# Substitutions in a minibinder against elongation factor Ts

A phenylalanine on a loop is the landmark of this site on elongation factor Ts from Rubrobacter xylanophilus, offering an aromatic surface near a helix and several charged side chains. The binder is a 78-residue minibinder.

Target sequence: MATQIEKIKQLREETAAGMMDVKRALEESGGDLDGARRILKERGQAIAAKKSRRETHEGRIEAYVHFNGRVGVLVEVNCETDFVARTPEFREFCRDIALHIASMKPLCVAPEDVPEEALAEEREIAEKQAAEMGKPEHITRQIVEGRLKKWVSEQALLTQPFAKDPGKTVGELLQETVSKVGENVVIRRFVRYEL

Starting binder: SLANLPKKERKKELKKIYKKNLPELKKQYKEIGKLANTHPVIWKFAGETYIARNAFEARVALLIFYQLIEKGLKRLKQ

All structures here are models, and every effect on binding is a computed estimate that no experiment has checked.

At the start, the binder's strand residues Trp43 and Tyr50 meet that phenylalanine, target Phe67, as does Phe65 from the binder's second helix. This helix supplies most of the remaining interface, including salt bridges from binder Glu57 to target Arg95 and from binder Lys71 to target Glu194. Each design is built on and compared with the best so far, called the working design.

## Design 1: Pro39, Val64 and Trp65

With proline in place of His39, valine in place of Ile64 and tryptophan in place of Phe65, the binder is predicted to bind more tightly. Val64 keeps isoleucine's contacts with target His66, Val71, Ala102 and Ser103, and position 39 has no lasting contact either way. Trp65 reaches target His66 as well as Phe67, while binder Leu68 picks up target Arg70. The broader ring may contribute, but its effect is not isolated. All three substitutions enter the working design.

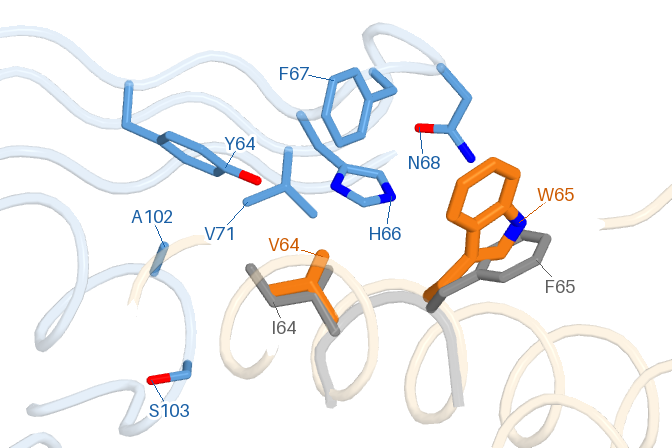
Valine in place of Ile64 and tryptophan in place of Phe65, with old side chains gray, new ones orange and target residues, including His66, Phe67 and Val71, blue. Here and below, any dashes link polar atoms that lie close in one sampled model; the discussion ignores those that don't recur across predictions.

## Design 2: Phe50, Phe60 and Glu68

Phenylalanine in place of both Tyr50 and Val60, with glutamate in place of Leu68, is expected to hurt badly. Previously, Tyr50 meets target Phe67, Val60 rests on target Leu99 and Ser103, and Leu68 covers target Arg70, Val71 and Glu194. The new binder cannot be placed reliably, so crowding at position 60 is only a possible cause.

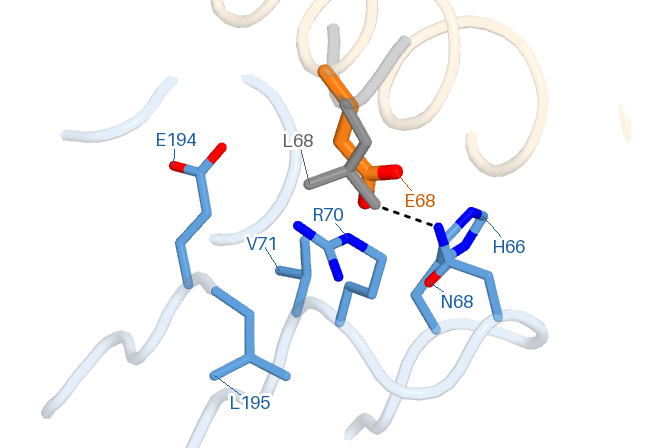
Glutamate in place of Leu68, near target Arg70, Val71 and Glu194.

## Design 3: Gln57, Tyr61 and Leu67

Glutamine in place of Glu57, tyrosine in place of Ala61 and leucine in place of Gln67 give a design predicted to bind far more weakly. No trustworthy arrangement emerges, but the old contacts suggest liabilities. Glutamine lacks the charge that pairs with target Arg95, tyrosine adds bulk where alanine meets target Phe67, and leucine's side chain cannot hydrogen-bond to the backbone of target Ser103.

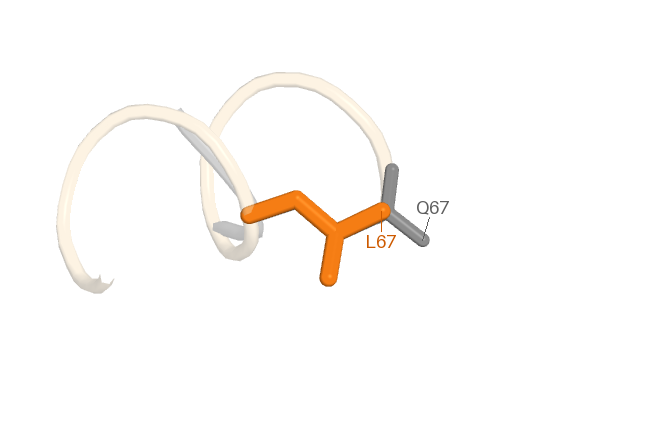
Leucine in place of Gln67, with the old binder laid onto the new pose and no target residue near enough to draw.

## Design 4: Arg71

Arginine in place of Lys71 is expected to make little difference. It preserves the salt bridge to target Glu194 and the hydrogen bond to the backbone of target Leu195. Extra packing against Glu194 may be offset by the nearby positive charge of target Arg70, which also loses contact with binder Leu68. Lysine stays.

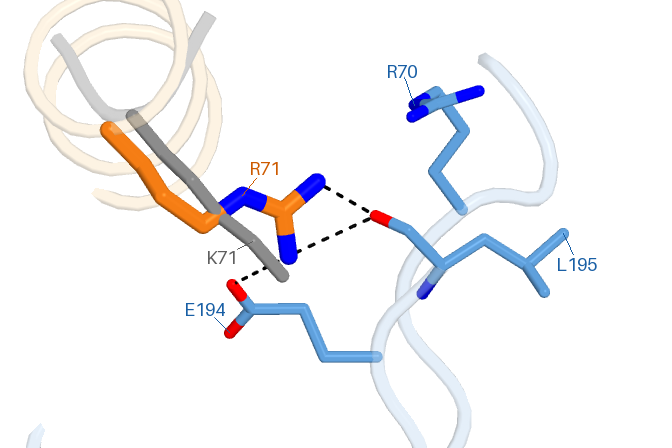
Arginine in place of Lys71, beside target Arg70, Glu194 and Leu195.

## Design 5: Gln21, Phe43 and Phe65

Glutamine in place of Asn21, with phenylalanine in place of both Trp43 and Trp65, leaves predicted binding about the same. Position 21 has no stable contact, both smaller rings keep their partners, and Phe65 adds target Asn68. Elsewhere, binder Lys71 gains packing on target Glu194 but loses its backbone hydrogen bond, and binder Val60 and Leu68 shed some packing. The working design stands.

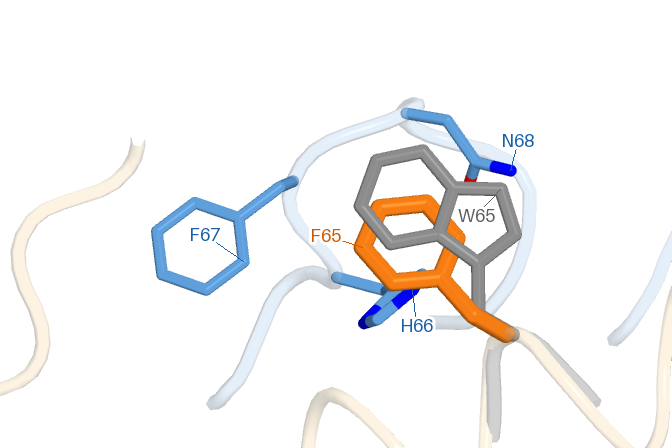
Phenylalanine in place of Trp65, beside target His66, Phe67 and Asn68.

## Design 6: Phe43

On its own, phenylalanine in place of Trp43 is expected to help slightly. Either ring lies against target Phe67 from the binder's first strand, so the smaller one appears sufficient. Binder Leu68 loses target Arg70, and the contacts do not explain the gain. Phe43 joins the working design.

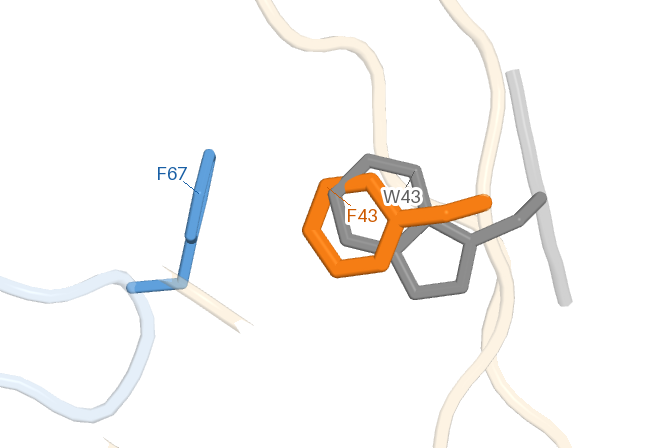
Phenylalanine in place of Trp43, next to target Phe67.

## Design 7: Trp56 and Phe60

With tryptophan in place of Phe56 and phenylalanine in place of Val60, the design is predicted to bind much more weakly. Phe56 ordinarily sits among target Asp96, Leu99, Ala163 and Lys164, with Val60 one helical turn away, also on Leu99. The enlarged pair yields no dependable model of the complex. Both designs containing Phe60 behave this way, suggesting limited room, though neither tests it alone.

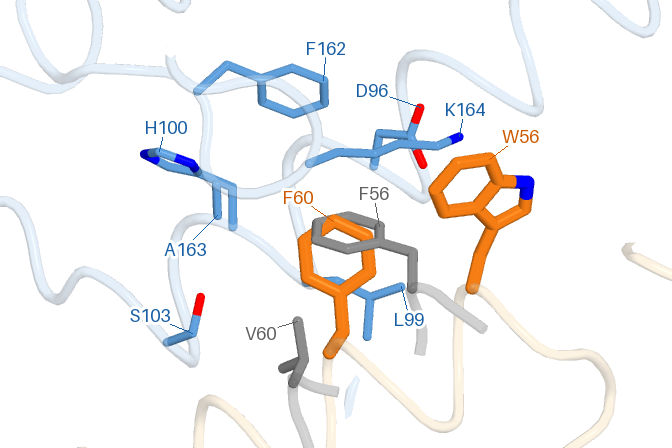
Tryptophan in place of Phe56 and phenylalanine in place of Val60, near target Asp96, Leu99, Ser103 and Lys164.

## Design 8: Ile64 and Phe65

Isoleucine in place of Val64 and phenylalanine in place of Trp65 are together expected to hurt. Position 64 keeps the same partners, but position 65 trades target Phe67 for Asn68, and binder Val60 leaves target Ser103. The pair may seat the helix less well, and neither is carried forward.

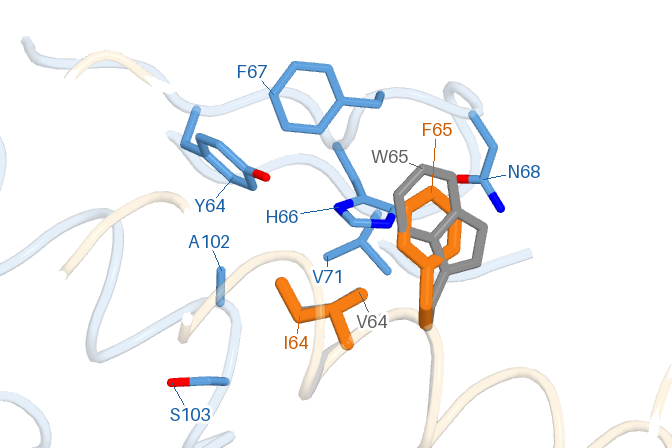
Isoleucine in place of Val64 and phenylalanine in place of Trp65, near target His66, Phe67, Asn68 and Val71.

## Design 9: Ser65

Serine in place of Trp65 is predicted to be roughly neutral. Ring packing on target His66 and Phe67 gives way to a hydrogen bond with His66. Binder Phe45 now reaches target Phe67 and binder Gln67 meets target Lys105, while binder Val60 and Lys71 let go of target Ser103 and Leu195, respectively. The new contacts may compensate, so a large ring seems optional. Trp65 is retained.

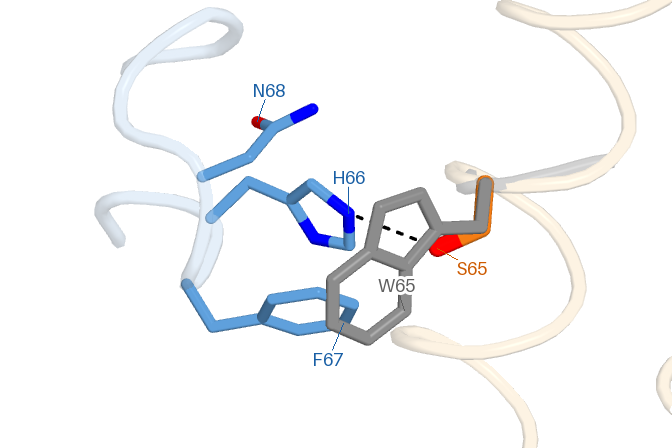
Serine in place of Trp65, beside target His66, Phe67 and Asn68.

## Design 10: Ala60

Alanine in place of Val60 is expected to hurt slightly. It still touches target Leu99 but falls short of Ser103. Binder Gln67 gains target Lys105, and binder Lys71 loses its backbone hydrogen bond. Valine's branched side chain probably fills this space better, and it stays.

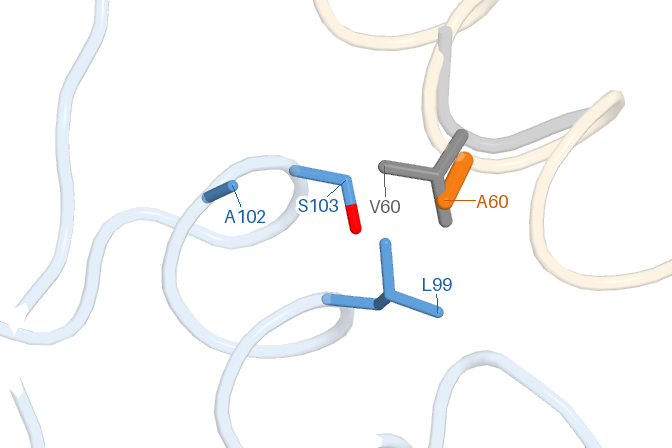
Alanine in place of Val60, near target Leu99, Ala102 and Ser103.

## Design 11: Asp68

Aspartate in place of Leu68 brings no clear change in predicted binding. Packing against target Val71 and Glu194 is exchanged for a salt bridge with target Arg70, apparently an even trade where nonpolar and charged groups adjoin. The working design keeps leucine.

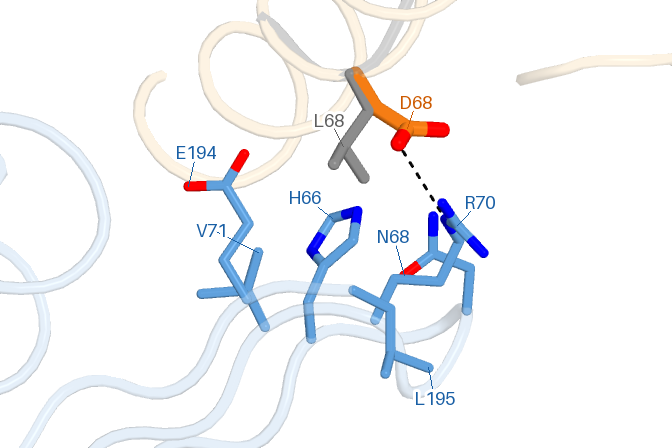
Aspartate in place of Leu68, near target Arg70, Val71 and Glu194.

## Design 12: Glu51, Ala60 and Ile64

A binder with glutamate in place of Ile51, alanine in place of Val60 and isoleucine in place of Val64 is predicted to bind more weakly. Strand position 51 only grazes target Phe67 in either form. Ala60 again misses target Ser103, while Ile64 adds target Tyr64. Alanine alone costs only a little, so the other substitutions probably share in the loss. None is kept.

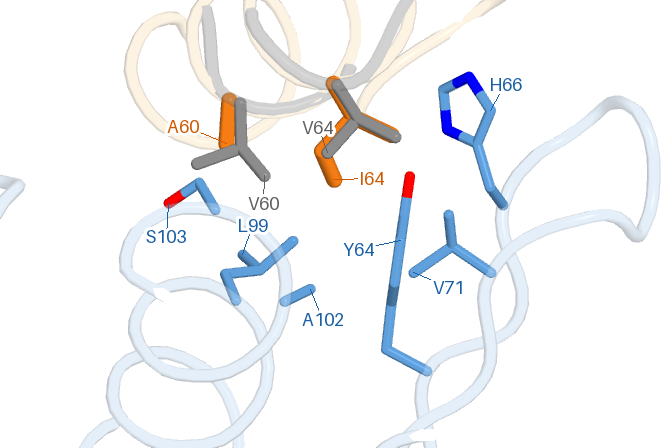
Alanine in place of Val60 and isoleucine in place of Val64, near target Tyr64, His66, Leu99 and Ser103.

## Design 13: Glu54

Glutamate in place of Asn54 is expected neither to help nor to hurt. This loop position, previously without a regular partner, forms a salt bridge with target Lys164 but also approaches target Asp96. Attraction and repulsion may cancel, and binder Lys71 loses its backbone hydrogen bond as well. Asparagine remains.

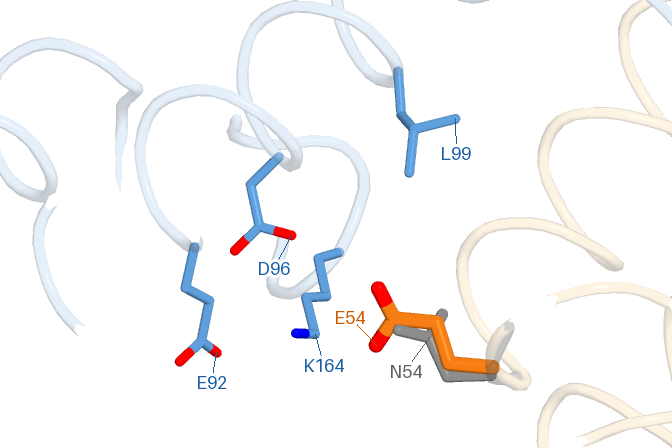
Glutamate in place of Asn54, near target Glu92, Asp96 and Lys164.

## Design 14: Leu59

Leucine in place of Arg59 is expected to hurt. In the working design, arginine only brushes target Ala163 and Lys164, although it hydrogen-bonds to the Ala163 backbone in the starting model. Leucine makes no lasting contact. Binder Trp65 gains target Asn68, and binder Lys71 releases target Leu195. A long polar side chain may suit this edge, but such light contacts explain little. Arginine stays.

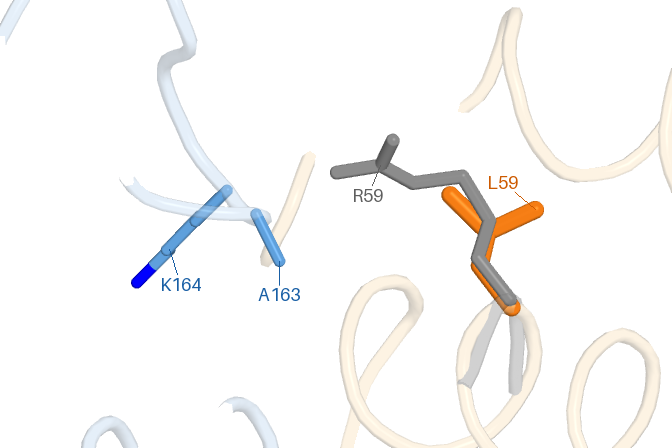
Leucine in place of Arg59, near target Ala163 and Lys164.

## Design 15: Lys53 and Ile64

With lysine in place of Arg53 and isoleucine in place of Val64, the binder is predicted to bind more tightly. Loop position 53 still holds a positive charge near target Arg95, and position 64 still meets target His66, Val71, Ala102 and Ser103. These unchanged contacts leave the gain unexplained. Ile64 also appears in combinations expected to hurt, and Lys53 is never tested alone, so credit belongs to the pair. Both enter the working design.

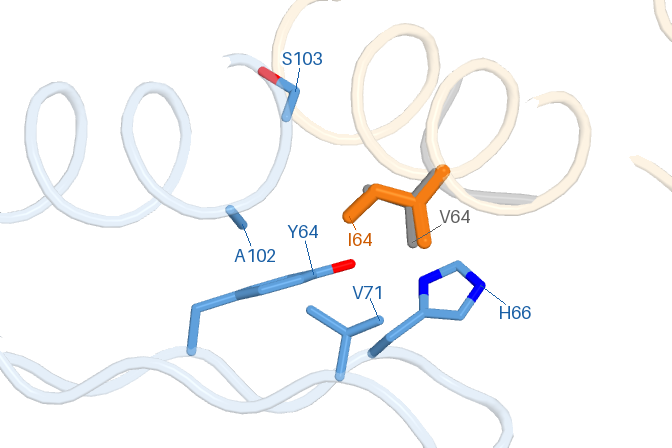
Isoleucine in place of Val64, among target His66, Val71, Ala102 and Ser103.

## Design 16: Glu51, Phe65 and Gln68

Glutamate in place of Ile51, phenylalanine in place of Trp65 and glutamine in place of Leu68 are expected to hurt severely. Position 51 remains marginal, Phe65 swaps target Phe67 for Asn68, and Gln68 hydrogen-bonds to that asparagine instead of covering target Val71 and Glu194. Binder Lys71 loses its salt bridge, though binder Arg59 regains its backbone hydrogen bond. The combined losses plausibly loosen this end of the helix, and the design is set aside.

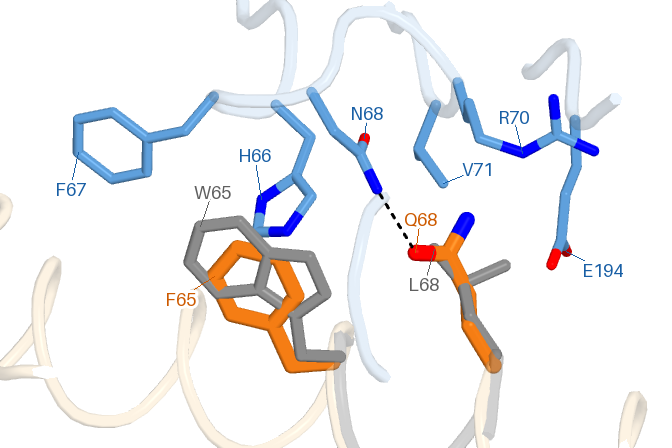
Glutamine in place of Leu68 and phenylalanine in place of Trp65, near target Phe67, Asn68, Val71 and Glu194.

## Design 17: Thr67

Threonine in place of Gln67 gives a design predicted to bind more weakly. The hydrogen bond to the backbone of target Ser103 disappears, leaving only a faint contact with target Lys105. Binder Leu63 and Ile64 also lose their packing on that serine. Threonine is polar but probably too short to bridge the gap, so glutamine stays.

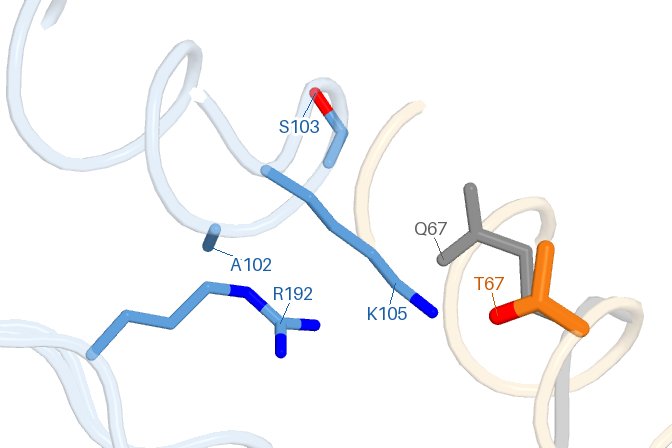
Threonine in place of Gln67, near target Ala102, Ser103 and Lys105.

## The resulting binder

Design 15 is the best overall. It carries proline in place of His39, phenylalanine in place of Trp43, lysine in place of Arg53 and tryptophan in place of Phe65, with position 64 back at isoleucine. It is predicted to bind far more tightly than the starting binder, with moderate confidence in the modelled interface.

Final binder: SLANLPKKERKKELKKIYKKNLPELKKQYKEIGKLANTPPVIFKFAGETYIAKNAFEARVALLIWYQLIEKGLKRLKQ

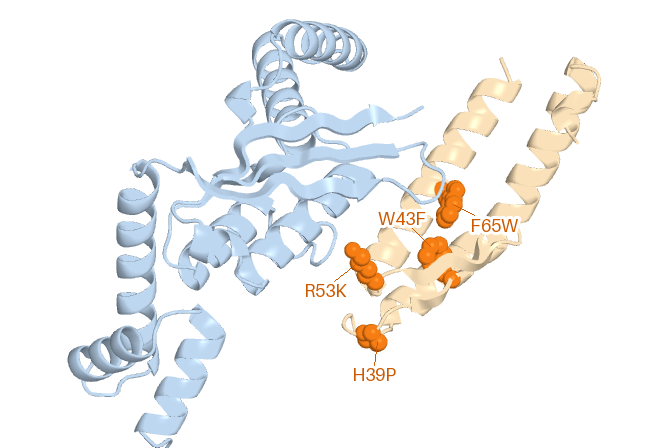
The whole final complex, with the target pale blue, the binder pale orange and side chains that differ from the start as orange spheres.

## What this target wants from a binder

The predictions favor a helix with a closely fitted nonpolar face. Binder Phe56, Val60 and Ile64 cover a strip running from target Ala163 across Leu99 and Ser103 to Val71. Valine is the best residue tried at position 60, while the choice between valine and isoleucine at 64 seems to depend on accompanying substitutions. Around target Phe67, the favored arrangement is a small Ala61 among the binder's aromatic Phe43, Tyr50 and Trp65. Serine at 65 and aspartate at 68 are each tolerated, apparently because they find polar partners.

Along the edges, the predictions favor long polar side chains on the binder: Gln67 reaching the backbone of target Ser103, and Arg59 near target Ala163. The best model also pairs binder Glu57 with target Arg95 and binder Lys71 with target Glu194, where arginine serves about equally well.

The models argue against shortening Gln67, putting leucine at 59 or trimming Val60. The largest predicted losses come from combinations that add bulky rings at binder positions 56, 60 or 61, or that give up packing and a salt bridge together.